Changes to a minibinder against a Caldilinea response regulator

The target was a putative two-component response regulator from Caldilinea.

Target sequence: MASPNKTVLILDADEATRDLYRRGLGQSFTVMTAATEQDAWRIIESAPIDGLVLEPESLEDEAWGFIVRLRALERYRNLPIILCSTLDARRRGAELGATAYLIKPVTPEMLNRTLHNALQAGASLTER

Starting binder sequence: PPEIYTQAHRRDLVEEEKEFFREYGDSLTPDEMRRMRKDFAERFRNLRRRIAESEAALAAAAQ

This is the structural model for those sequences.
Amino acid sequence: MASPNKTVLILDADEATRDLYRRGLGQSFTVMTAATEQDAWRIIESAPIDGLVLEPESLEDEAWGFIVRLRALERYRNLPIILCSTLDARRRGAELGATAYLIKPVTPEMLNRTLHNALQAGASLTER
Amino acid sequence: PPEIYTQAHRRDLVEEEKEFFREYGDSLTPDEMRRMRKDFAERFRNLRRRIAESEAALAAAAQ
């Protein structure tokens, strides 16, 4: 019997993107998807997540308040966050503690590799 | 990111797009293909804007 997979939330307004990532990540992860911040919060409030793949353009404001609020939660202070965008805002992502920043289009292979690396590094960290 | 964008950056993006679809195009559904082409189109629009900004900045600095 295989161990339970880590849970990854995909927040991206585009359905085709969510479908591609769900298909590409589903063999390695339990994948949940949200088109909006409201749906993402509903999911997060119902069950813990282990990683977040996020398109910053899907957020309600350019200040990326969703990430700030998420990081304010003790459980998610060190949550791996992978940003995927057509814009290069790597400095902004780093300022808010993003684990990686990928320029779209992102292949499922690249996303899988990035998530595995991010979740493996975080697995050695214990909540204290 | 670079502060100055040039036509060389545009040529690099043209080649990146060609290689992407050569390598992955056959494995994408029609909806996924449309999304990926929109991603590249948006990157081209952003790059065109940044090149224009870079050209304006260089012209201003030369005054």

All binding outcomes were computed from predicted structures, and neither was measured.

1. The first candidate combined D31→Q and R43→H in the binder's second helix. D31 had grazed target A16, while R43 had rested on target T86 and I103 and hydrogen-bonded to the K104 backbone. With these changes, the complex was predicted to form far less readily, and the starting design remained the reference. Q31 settled against target A16, but H43 kept only the I103 contact. Histidine was probably too short to replace arginine, although neither change was tested alone.

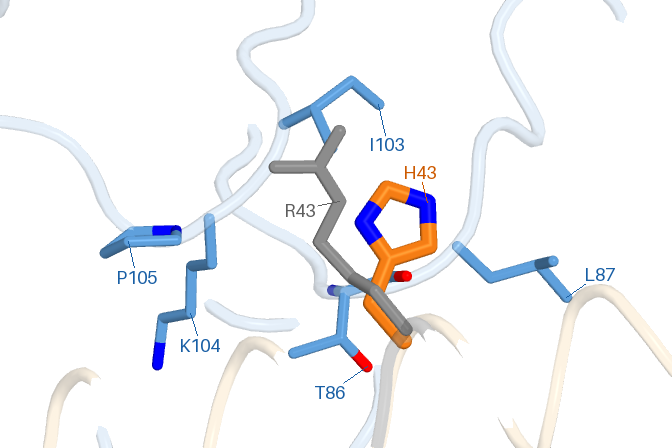
R43→H near target T86, I103 and K104, with the old side chain gray, the new one orange and target residues blue. Only one of the repeated predictions is pictured each time, with dashes for its possible hydrogen bonds; the description keeps to bonds found in a majority of the models.

2. The F20→Y, R35→K candidate was built from the reference, where F20 in the first helix lay against target P105 and T107, and R35 in the second touched target A16 and formed a salt bridge with D14. It was the stronger predicted binder and became the reference. Y20 kept both contacts, whereas K35 touched target D14 without the salt bridge and sat near the like charge of target K104. Binder S27 gained a backbone hydrogen bond with target R23, and binder L28 met target L20. These additions may explain the gain, which could not be assigned to either change.

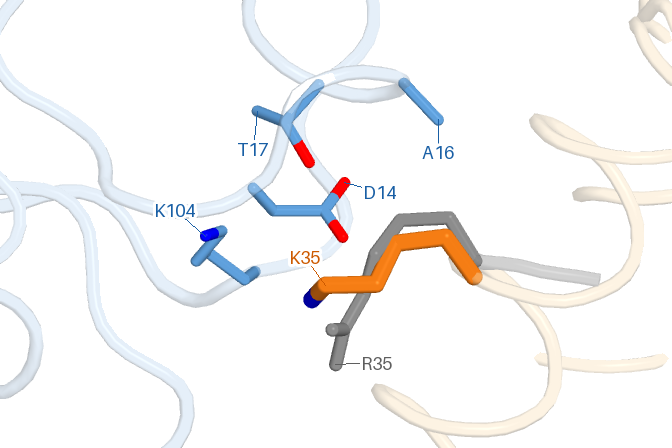
R35→K beside target D14, A16 and K104.

3. E32→K reversed the charge of a second-helix residue that touched target A16 and L20 and formed a salt bridge with R23. For predicted binding, the change was highly detrimental, and it was dropped. The binder could no longer be placed reliably, plausibly because attraction to target R23 had become repulsion.

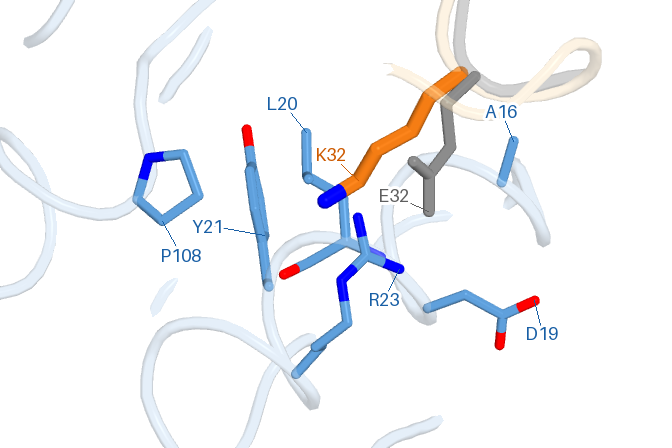
E32→K laid onto the reference pose, near target A16, L20 and R23.

4. K35→Y put an aromatic ring where lysine had touched target D14 and approached K104. So changed, the binder was expected to bind far less readily, and K35 stayed. No dependable pose emerged to show why, though a bulky ring may fit poorly between these charged target residues.

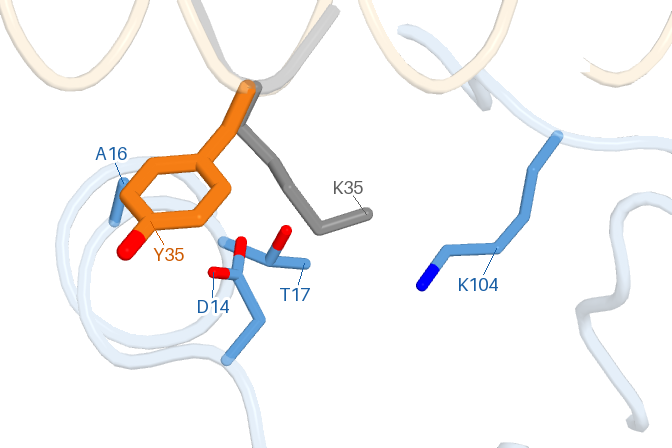
K35→Y among target D14, A16, T17 and K104.

5. E32→D shortened the salt-bridge partner of target R23, and D39→V replaced a second-helix aspartate lying against target T86, K104 and P105. With both changes, the complex was predicted to form far less readily, and neither was kept. The binder's position was uncertain. Aspartate may have fallen short of target R23, or the branched, nonpolar valine may have suited neither the helix nor its polar neighbours.

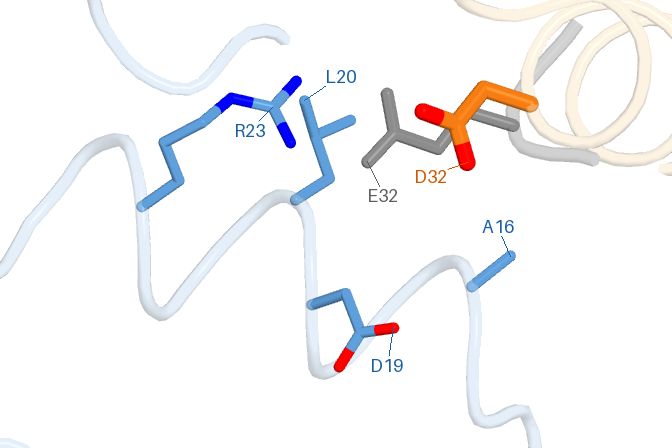
E32→D superimposed on the reference pose, beside target A16, L20 and R23.

6. The Y24→M candidate replaced a first-helix tyrosine that touched target T107 and hydrogen-bonded to E109. It was modelled as the stronger binder and became the reference. M24 gave up the hydrogen bond but reached target P108 as well as T107, while binder E23 came near the like charge of target E109. A flexible, nonpolar side chain apparently fitted this threonine and proline surface well enough to outweigh both costs.

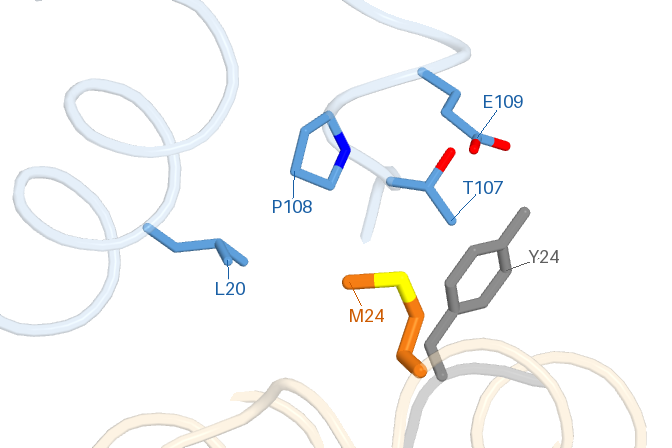
Y24→M next to target T107, P108 and E109.

7. F40→I exchanged a second-helix ring resting on target P105 for a smaller, branched side chain. As far as computed binding went, this was detrimental, and F40 was retained. I40 still touched target P105, but binder M36 lost contact with target L20. The ring probably both covered the proline and supported the neighbouring packing.

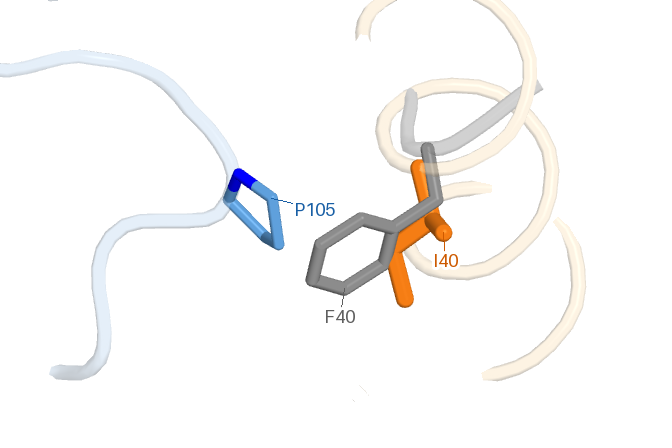
F40→I beside target P105.

8. K35→Q removed the positive charge from a residue touching target D14 and close to K104. The binder was then predicted to bind about as before, and the reference stood. Q35 kept the D14 contact without placing a like charge by target K104. Lost attraction and relieved repulsion may have cancelled, or charge may have mattered little here.

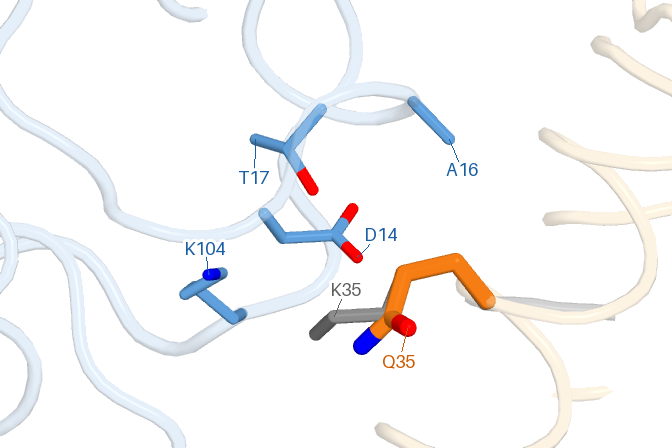
K35→Q near target D14 and K104.

9. K35→Q, again beside target D14 and K104, was paired with Q63→L at the binder's C-terminus, which had no lasting target contact. With the pair, the complex was expected to form about as readily, and neither change was adopted. Q35 again touched target D14, and L63 found no steady partner, which probably explains why the leucine added nothing.

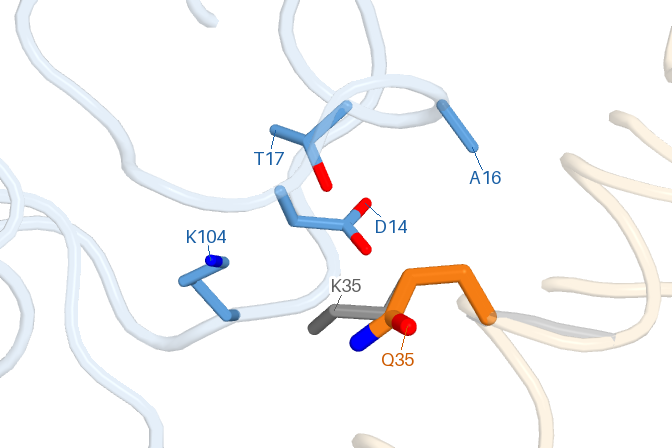
K35→Q with target D14, A16, T17 and K104.

10. The E42→Q candidate neutralized a second-helix glutamate that touched and hydrogen-bonded to target T86. In the prediction it was neither clearly stronger nor weaker, so E42 stayed. Q42 remained against T86 without the hydrogen bond, suggesting that this bond contributed little.

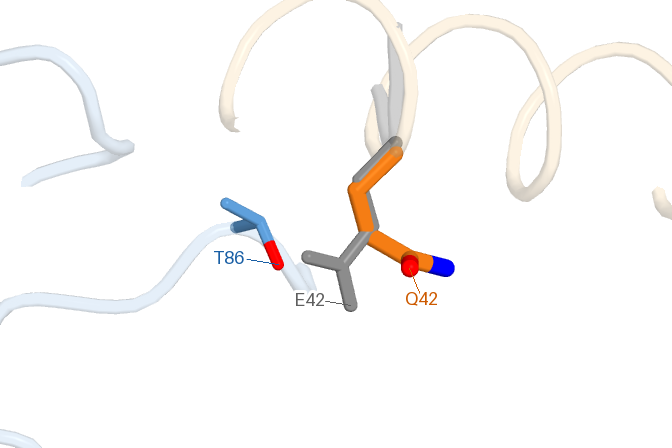
E42→Q next to target T86.

11. D12→E lengthened an acidic residue in the binder's first helix that made no persistent target contact. For predicted binding, the change was essentially neutral, and it was not carried forward. E12 was likewise unengaged, as might be expected of a conservative exchange outside the interface.

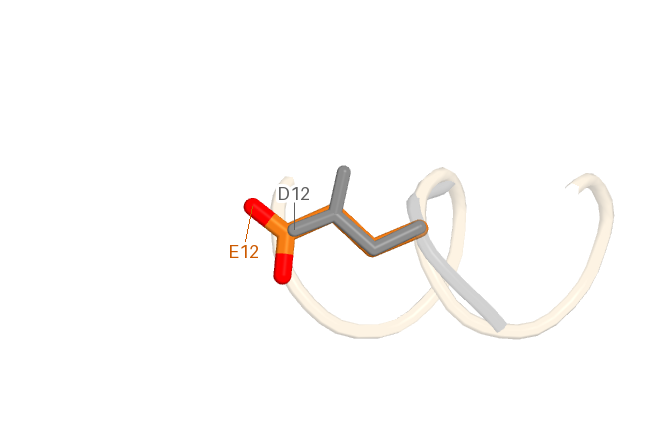
Binder D12→E, with no target residue near enough to draw.

12. D39→F placed a ring where aspartate had met target T86, K104 and P105, and R49→A trimmed a second-helix arginine that only brushed target L87. Carrying both, the binder was predicted to bind less readily, and the reference was kept. F39 touched the same residues as the aspartate, and A49 had no steady partner. Binder K35 gained a salt bridge with target D14 and contact with A16 while leaving K104, but binder E32 lost a hydrogen bond it had been making to the target L20 backbone. The ring may have shifted the helix unfavourably, although a cost from R49→A could not be excluded.

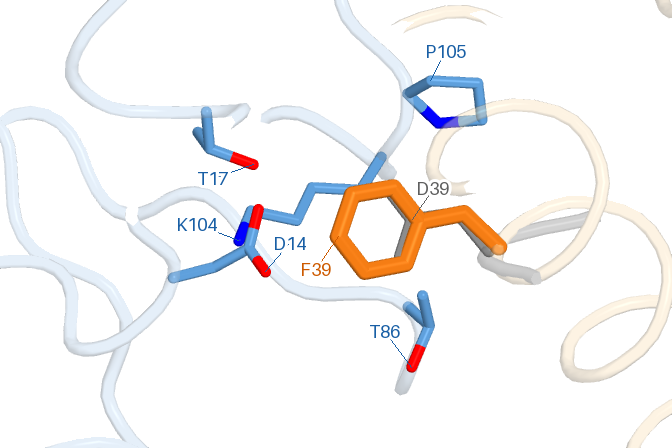
D39→F among target D14, T86, K104 and P105.

13. E32→H and R49→L were made together. E32 had touched target A16 and L20, bonded to the L20 backbone and paired with R23, whereas R49 had skimmed target L87. After these changes, the modelled complex formed far less readily, and both were discarded. H32 still touched target A16 and L20 and hydrogen-bonded to D19, but the salt bridge and backbone bond were gone. L49 made no stable contact. Binder S27 and L28 also lost their hold on target R23 and L20. Binder R43 gained contact with target K104 and binder E23 no longer sat near target E109, evidently without compensating. Loss of the glutamate was the likelier cause, given the other candidates altered there.

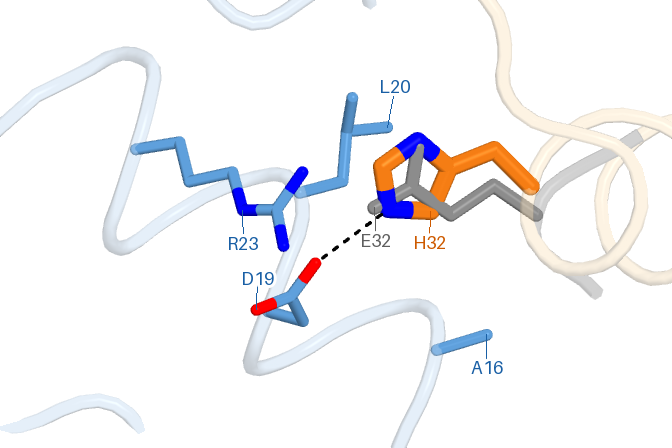
E32→H beside target A16, D19, L20 and R23.

14. The D39→K, R43→G candidate replaced two residues that shared target T86, with D39 also meeting target K104 and P105, and R43 meeting target I103. It was by far the weaker predicted binder and was set aside. No trustworthy pose was obtained. Lysine could have repelled target K104, while glycine would remove side-chain packing and might loosen the helix.

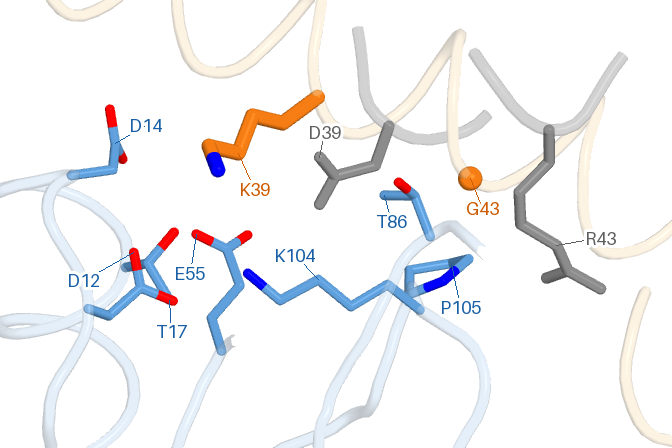
D39→K and R43→G near target D14, T86, K104 and P105.

15. M36→R introduced a charge where a second-helix methionine spanned target L20 and P105. In terms of computed binding, it was detrimental, and M36 was kept. R36 preserved both contacts and added a hydrogen bond to target T17. That bond probably failed to repay the cost of holding a charged group between nonpolar residues.

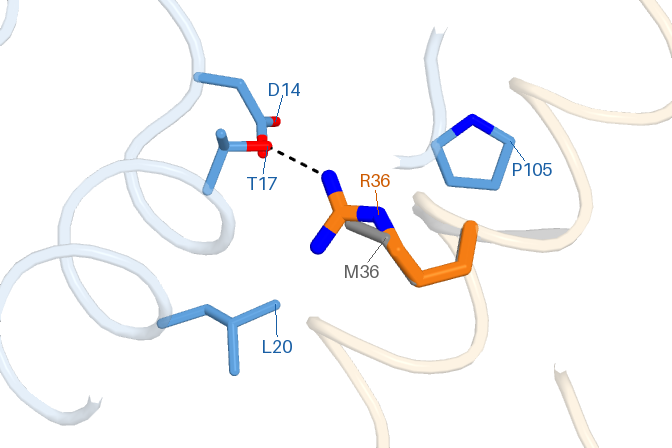
M36→R with target T17, L20 and P105.

16. K18→E reversed a first-helix charge that had no consistent contact with the target. The binder was then expected to bind much as before, and the reference was unchanged. E18 also stayed out of contact, so charge at this position seemed unimportant.

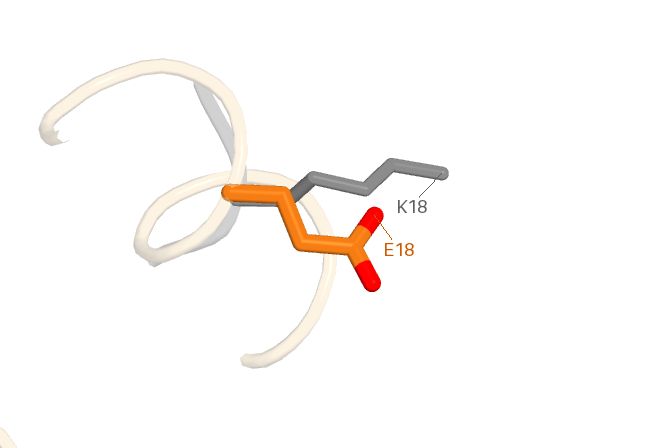
Binder K18→E, with no target residue within drawing range.

17. M24→K and M36→S replaced the methionine on target T107 and P108 and the one on target L20 and P105, respectively. With both changes, the complex was predicted to form far less readily, and the reference held. The binder had no well-defined placement. Making both nonpolar contacts polar was the likely cause, though the share of each change was unknown.

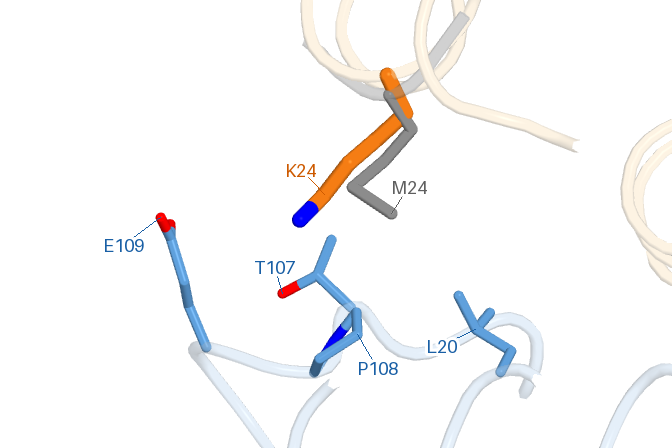
M24→K overlaid on the reference pose, near target T107, P108 and E109.

The best design overall was candidate 6, which carried F20→Y, Y24→M and R35→K. It was predicted to bind far better than the starting design, with a confidently modelled interface.

Final binder sequence: PPEIYTQAHRRDLVEEEKEYFREMGDSLTPDEMRKMRKDFAERFRNLRRRIAESEAALAAAAQ

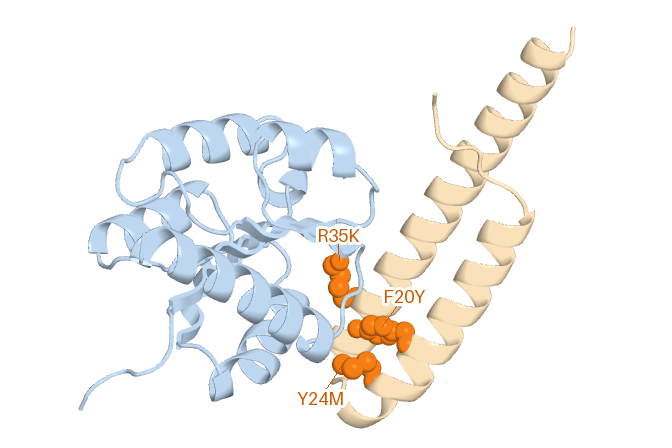
The final complex, with the target pale blue, the binder pale orange and the side chains changed by F20→Y, Y24→M and R35→K as orange spheres.

The predictions favoured a binder that covered target L20 and the stretch from P105 to P108 with largely nonpolar side chains. Binder Y20 and F40 supplied aromatic rings against target P105, the flexible M24 reached target T107 and P108, and M36 and L28 met target L20. Beside this patch, they favoured glutamate at binder position 32, with the length and charge to pair with target R23. Binder D39 and R43, around target T86, also appeared worth keeping, although each was changed only alongside another residue.

Binder position 35 accepted lysine or glutamine, and position 42 glutamate or glutamine, while the changes at 12, 18 and 63 made little difference. The predictions argued against replacing binder E32, putting tyrosine at 35, introducing arginine at 36 or trading the ring at 40 for isoleucine. A close nonpolar fit seemed to count for more on this target than an extra hydrogen bond.